Mutations in a minibinder against an EIIA 2 protein

The target was phosphoenolpyruvate-dependent sugar phosphotransferase system EIIA 2 from Selenomonas.

Target sequence: MFHENQIVFLEDSFSSKNEVIHHLTHRENSAVRDADQYERDVLEREASFATYTIDGVAMPHAKSEGVSTPFVAFARLKTPVRWGTEEGEDARMVFLIGVPKVGSTADNNLHLKILAALSKKLIHDEFRAQLSTANSTKDIYALLQEIEGAF

Starting binder sequence: GMTVKEKYEKELRQVRKLIGSILEIVAFYYKNGQITEKDYIDHTEELLEFLEEQEKEIRRRMREELRREKR

Here is the predicted structure of the unmutated complex.
Amino acid sequence: MFHENQIVFLEDSFSSKNEVIHHLTHRENSAVRDADQYERDVLEREASFATYTIDGVAMPHAKSEGVSTPFVAFARLKTPVRWGTEEGEDARMVFLIGVPKVGSTADNNLHLKILAALSKKLIHDEFRAQLSTANSTKDIYALLQEIEGAF
Amino acid sequence: GMTVKEKYEKELRQVRKLIGSILEIVAFYYKNGQITEKDYIDHTEELLEFLEEQEKEIRRRMREELRREKR
Repeated sequence: MFHENQIVFLEDSFSSKNEVIHHLTHRENSAVRDADQYERDVLEREASFATYTIDGVAMPHAKSEGVSTPFVAFARLKTPVRWGTEEGEDARMVFLIGVPKVGSTADNNLHLKILAALSKKLIHDEFRAQLSTANSTKDIYALLQEIEGAF
Repeated sequence: GMTVKEKYEKELRQVRKLIGSILEIVAFYYKNGQITEKDYIDHTEELLEFLEEQEKEIRRRMREELRREKR
């Protein structure tokens, strides 16, 4: 679910969350077979209800026919981007989540399970601080594997 | 800086805000007919149980730190 090549430190200045979502959904990712479709689905979901949570963390996500296997990508933004509807709701850490559309299978809720698992680690100030200050994608990957162990 | 009480009340607010944000996402999917009522109840109960456990632990740590201040 987590892969080191899906962890990125972005130094660019983005003018909107839609630009960040466009950038992340179009990065090379073997789990995404149709980046344009996946981007549309994430943007539609984000427009319906913003995914800002706390302390600079946002969780854009979608179930999409453009996604072939479940994944979580992580981006740390040098320049925070407005993600919520209230003042101070600017994102610095973005968890982009993708899951396949599940036809008749029982796991229609995988995206919700992923959101819950992320939140259960992210409630800890120390864990967020480690993600915020890590100097390498390898260190971020090791931290994210603690979340995967909870699946 | 902050008092012990203020420190832990801030932690409580952050935990409530985070879990609350996920609960709102779950509610959004239910209202749009994308998950069943059973799934809505199950996810909500799981998150609320987790929140209750975290609040108890935070309050326990606060009480311990307040006792150390009195010594």

All structures and effects described here are unverified predictions from a structural model.

The first mutant combined Ser21Gly, Leu47Met and Phe50Gln in the binder. Ser21 had rested on target Thr53, Phe50 on Lys120 and Ile123, and Leu47 had grazed Ala116 and Ser119. The set was a heavy loser for predicted binding. Met47 met target Ala116 and Gln50 hydrogen-bonded to Ser119, but position 21 left Thr53 and position 50 left Ile123. Lost nonpolar contact probably outweighed the gains.

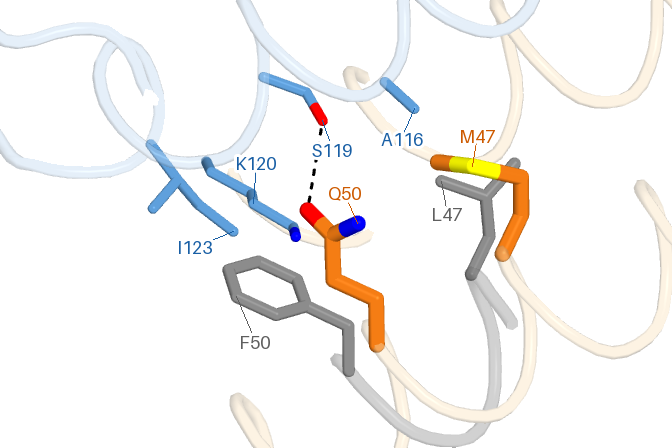
Phe50Gln and Leu47Met near target Ala116, Ser119, Lys120 and Ile123, with old side chains gray, new ones orange and target residues blue. Here and below, any dashes link polar atoms that lie close in one sampled model; a bond that most other predictions lack is treated as absent in the text.

Val15Met, Glu24Arg and Tyr29Phe followed. Val15 had skimmed target Ile123, Glu24 had touched Phe49, and Tyr29 had hydrogen-bonded to Arg45 and His61. This variant was predicted to bind about as well as the parent, which was retained. Phe29 kept the ring contacts with target Arg45, His61, His111 and Leu112, suggesting that the hydroxyl was dispensable, although closer packing of Met15 on Ile123 may have compensated.

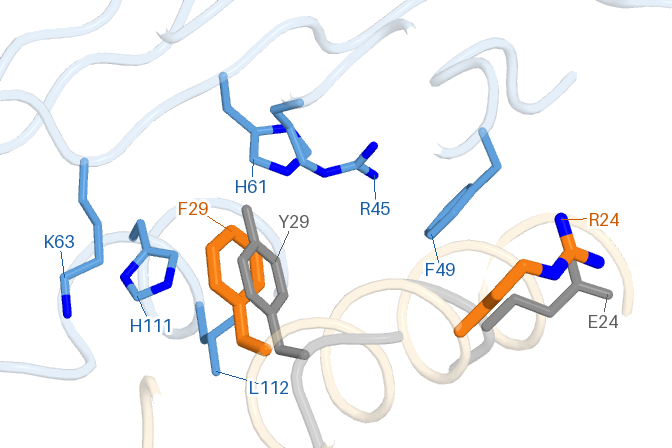
Tyr29Phe and Glu24Arg near target Arg45, Phe49, His61 and Leu112.

Phe50Trp enlarged the ring lying against target Lys120 and Ile123. Versus the parent, it bound worse in the model. Trp50 added target Ser119, but binder Ile22 lost that residue and binder Leu18 lost target Leu122. The bulkier ring may have displaced the neighboring helix.

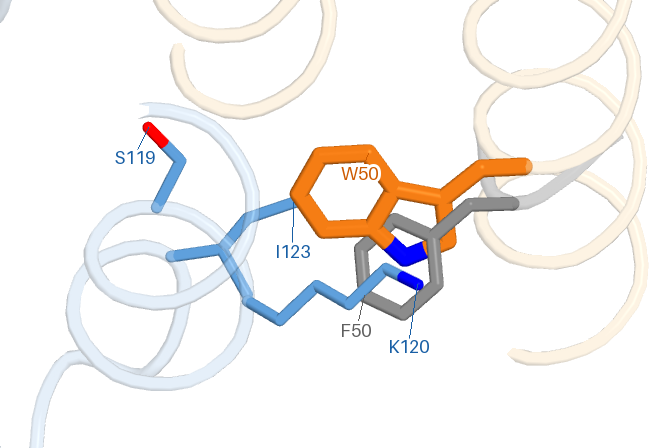
Phe50Trp near target Ser119, Lys120 and Ile123.

Ser21Ile replaced a small polar residue on the first helix, facing target Thr53. Predicted binding improved, and this mutant became the parent. Ile21 touched the same threonine, whose methyl group probably suited a larger nonpolar partner.

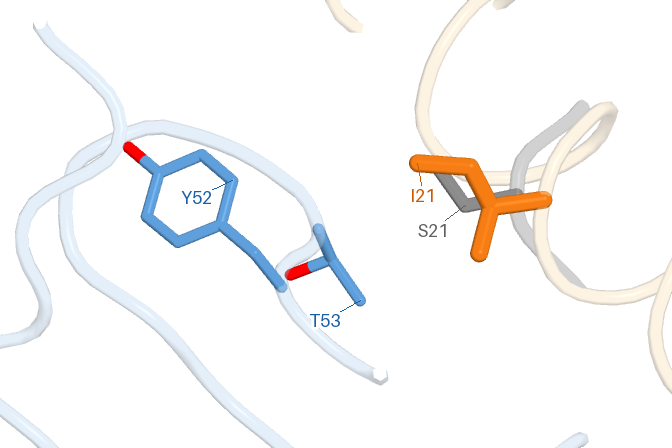
Ser21Ile near target Tyr52 and Thr53.

The next mutant carried Leu18Val, Ile22Phe and Gln54Ala. Leu18 had contacted target Thr53, Ile54, Ser119, Leu122 and Ile123, while Ile22 had touched Ser119 and Gln54 had touched Ile123. With these mutations, binding was expected to be much poorer. Phe22 gained target Met59 and Leu115, but Val18 no longer reached Thr53 or Leu122, and Ala54 only brushed Ile123. The shortened side chains plausibly left this hydrophobic patch underfilled.

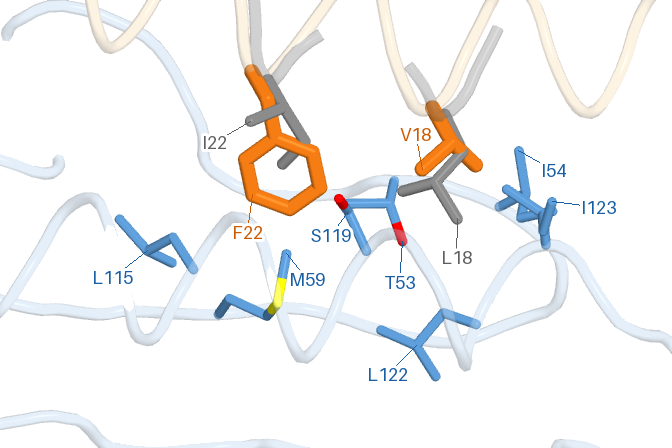
Leu18Val and Ile22Phe near target Thr53, Met59, Leu115, Ser119 and Leu122.

Glu46Asp shortened the second-helix residue that formed a salt bridge with target Lys120. It matched the parent in predicted binding and was not adopted. Asp46 lost the packing but kept the bridge, so charge seemed more important than length.

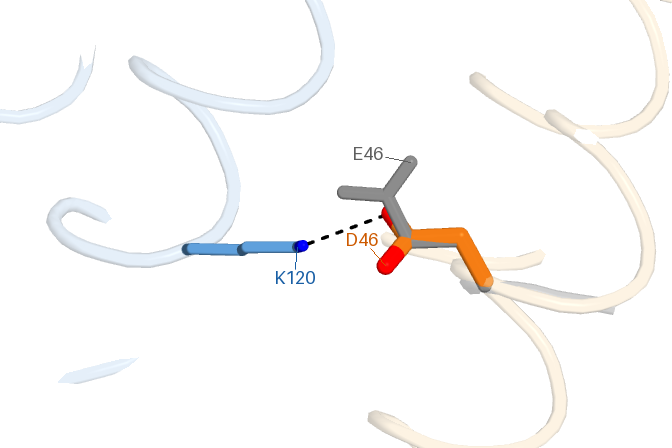
Glu46Asp beside target Lys120.

Leu18Arg, Asp39Tyr and Gln54Asn altered the leucine in the hydrophobic patch, a hydrogen-bond partner of target Asn109, and a contact with target Ile123. The combination counted as a major loss for predicted binding. The model could not place this binder reliably, leaving its contacts unknown. A charge in the nonpolar patch was one possible cause.

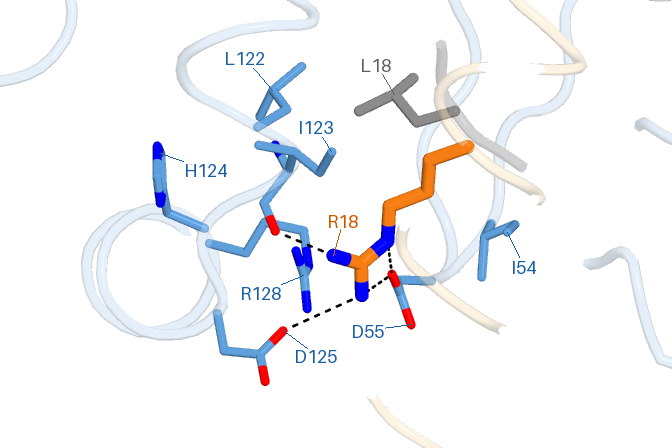
Leu18Arg near target Ile54, Asp55, Leu122, Ile123 and Arg128.

Leu18Arg was then combined with Asp39Asn, at the target Asn109 contact, and Phe50Leu, over target Lys120 and Ile123. This variant was predicted to bind far worse. Arg18 formed a salt bridge with target Asp55, but approached the like-charged Arg128 and gave up Thr53, Ser119 and Leu122. Asn39 lost its hydrogen bond, while Leu50 kept both partners. Arginine again seemed ill suited to the patch, though it was never tested alone.

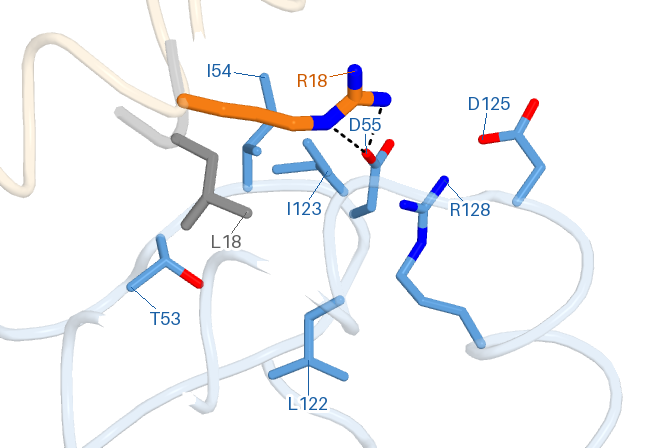
Leu18Arg near target Thr53, Asp55, Leu122 and Arg128.

Ile22Leu, Phe28Pro and Leu47Tyr came next. Ile22 had lain against target Ser119, Phe28 against Arg45 and Ser48, and Leu47 at the edge of Ala116. Relative to the parent, modelled binding was much weaker. Leu22 kept its partner, Tyr47 made only glancing contacts, and Pro28 had no stable partner. Proline may have distorted the first helix, consistent with binder Leu18 and Ile25 losing target Leu122 and His61, respectively.

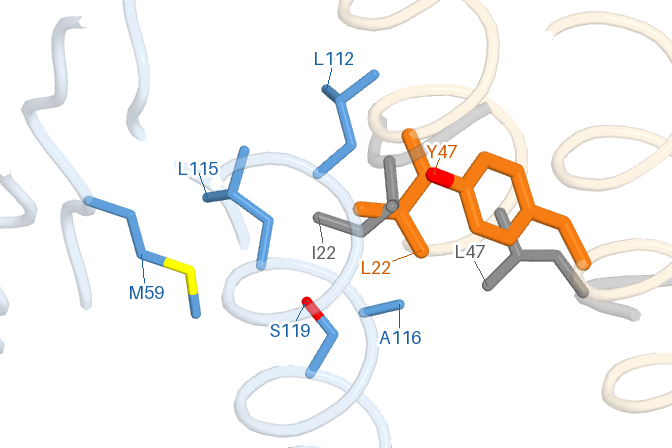
Ile22Leu and Leu47Tyr near target Leu112, Leu115, Ala116 and Ser119.

Gln34Lys changed a binder loop residue in faint contact with target Lys63 and Asn108. Predicted binding deteriorated. Lys34 made no lasting contact, and binder Tyr29 lost its packing on target His61. Repulsion from target Lys63 was a possible explanation.

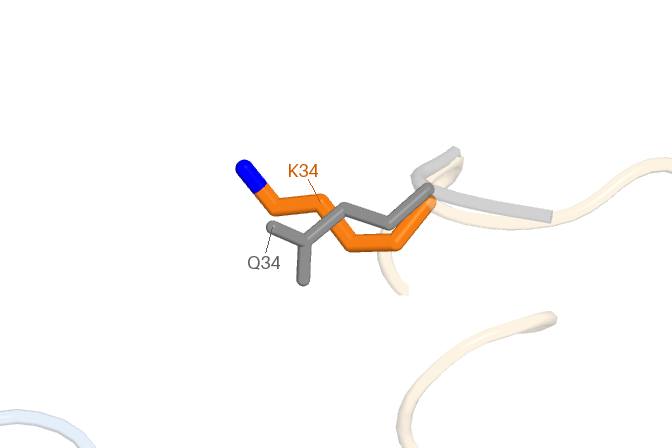
Gln34Lys, with no target residue close enough to be drawn.

Ile21Val, Phe28Asp and Asp39Glu were introduced together. Ile21 had touched target Thr53, Phe28 had covered Arg45 and Ser48, and Asp39 had hydrogen-bonded to Asn109. With this set, binding was expected to be better, and it became the parent. The binder shifted: Val21 now sat on target Met59 and His61, Asp28 grazed Lys63, and Glu39 kept the bond to Asn109. Binder Lys17 traded its salt bridge with target Glu89 for a hydrogen bond to the Tyr52 backbone. The new placement probably fitted better, but no single mutation could be credited.

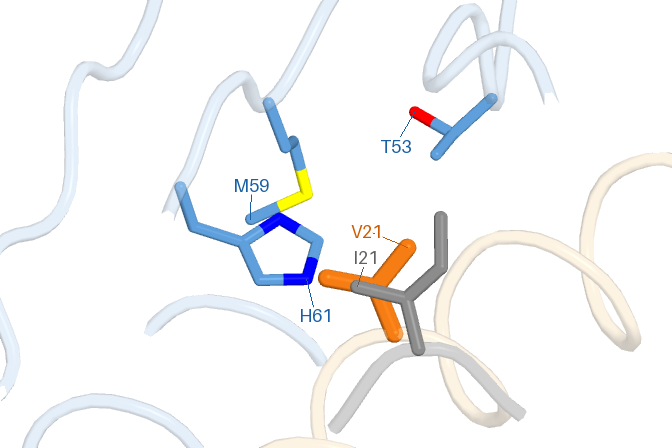
Ile21Val near target Thr53, Met59 and His61, with the old binder laid onto the new pose.

Phe50Leu, tested alone, removed the ring facing target Lys120 and Ile123. Its predicted binding was level with that of the parent, which was kept. Leu50 held both contacts, suggesting that a medium-sized hydrophobe sufficed.

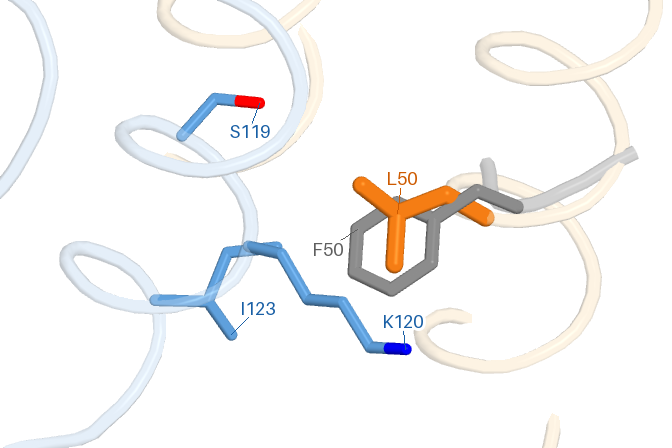
Phe50Leu near target Ser119, Lys120 and Ile123.

Tyr29Leu, Gln34Glu and Ile35Pro altered the binder's loop region. Tyr29 had hydrogen-bonded to target His111 and touched Val99, Pro100, Asn108 and Leu112. Gln34 had bonded to the backbone of target Pro100 and Lys101, and Ile35 had leaned on Leu112. The set was a severe setback for predicted binding, and no reliable placement emerged. Glutamate lacks glutamine's side-chain hydrogen-bond donor and proline restricts the backbone, so either could have upset the loop.

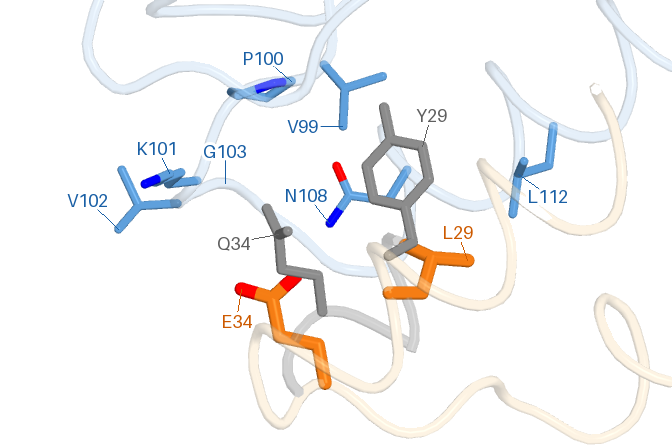
Gln34Glu and Tyr29Leu near target Val99, Pro100, Lys101 and Asn108, with the variant laid onto the earlier design's pose.

Ile19Thr changed a residue in marginal contact with target Ser119. The variant was predicted to bind about as well and was not carried forward. Thr19 had no consistent partner, suggesting that the position had become peripheral.

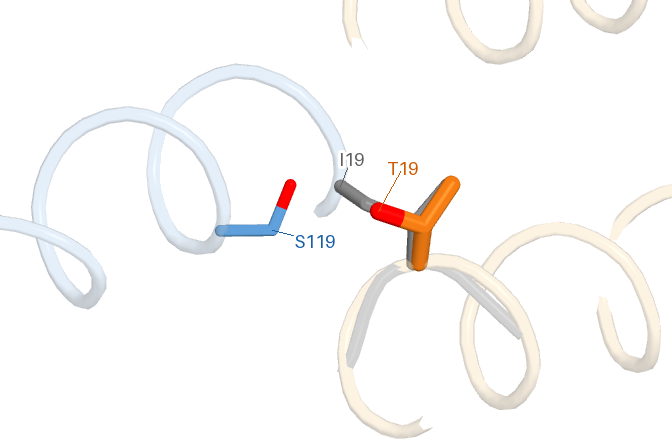
Ile19Thr near target Ser119.

Lys17Leu, Tyr29Asp and His43Asn replaced residues hydrogen-bonded to the target's Tyr52 backbone, His111 and Asn109, respectively. Versus the parent, the mutant bound equally well in the model and was set aside. Leu17 retained packing on target Phe49 and Thr53, Asp29 formed a salt bridge with Lys63, and Asn43 bonded to both Asn109 and Lys113. These new polar contacts may have offset the loss of the tyrosine ring.

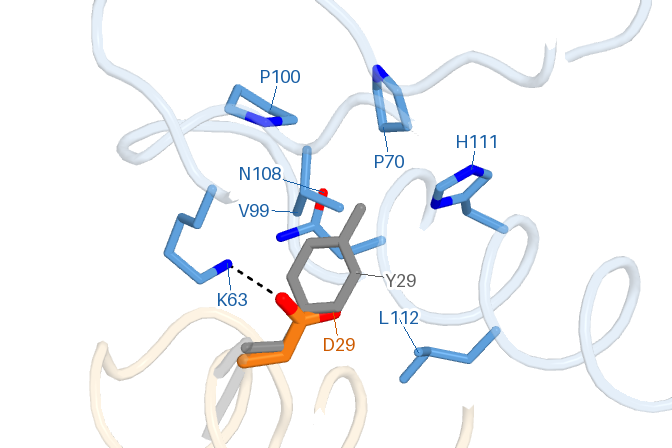
Tyr29Asp near target Lys63, Val99, His111 and Leu112.

Glu24Tyr, Gln34Trp and His43Ser were also combined. Glu24 had formed a salt bridge with target Arg45 and a hydrogen bond with His61, Gln34 had bonded to the Pro100 and Lys101 backbone, and His43 had contacted Asn109 and Leu112. Predicted binding deteriorated sharply, so the parent stood. Tyr24 kept only a hydrogen bond and packing with target Arg45, Trp34 touched Lys63, Lys101 and Val102 without hydrogen bonds, and Ser43 fell out of contact. Losing several polar anchors at once probably explained the drop.

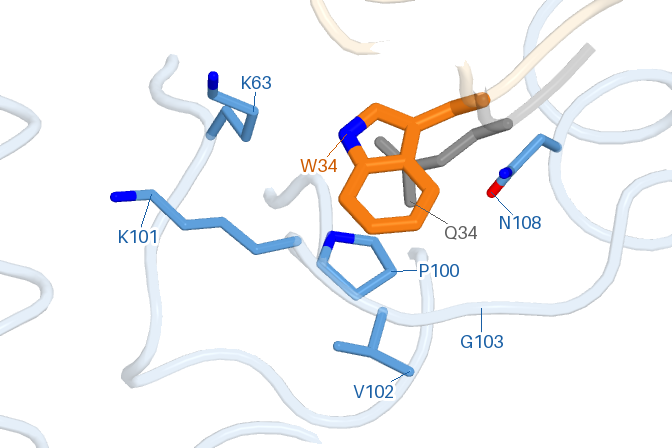
Gln34Trp near target Lys63, Pro100, Lys101 and Val102.

The best design carried Ser21Val, Phe28Asp and Asp39Glu relative to the start. It was predicted to bind far better, with a confidently modelled interface.

Final binder sequence: GMTVKEKYEKELRQVRKLIGVILEIVADYYKNGQITEKEYIDHTEELLEFLEEQEKEIRRRMREELRREKR

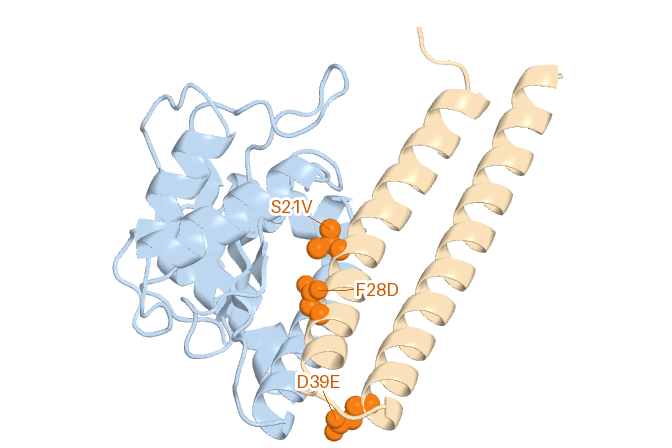
The final complex, with the target pale blue, the binder pale orange and side chains that differ from the start as orange spheres.

Overall, the predictions favored a nonpolar core on the binder's first helix: Leu18 against target Thr53, Met59, Ser119 and Leu122, a branched hydrophobe at position 21, and Ile22 and Ile25 against target Leu115. On the second helix, position 50 suited phenylalanine or leucine over target Lys120 and Ile123, and position 46 accepted either acid opposite Lys120.

Around that core, the favored design placed Glu24 at target Arg45 and His61, Gln34 at the Pro100 and Lys101 backbone, and hydrogen-bonding side chains at positions 39 and 43 toward Asn109. Binder position 29 tolerated a ring or, alongside other mutations, an aspartate paired with target Lys63. The predictions argued directly against Trp50 and Lys34. Less certainly, because these appeared only in combinations, they disfavored arginine or valine at 18, glycine at 21, glutamine at 50, proline at 28 or 35, and stripping away the polar anchors.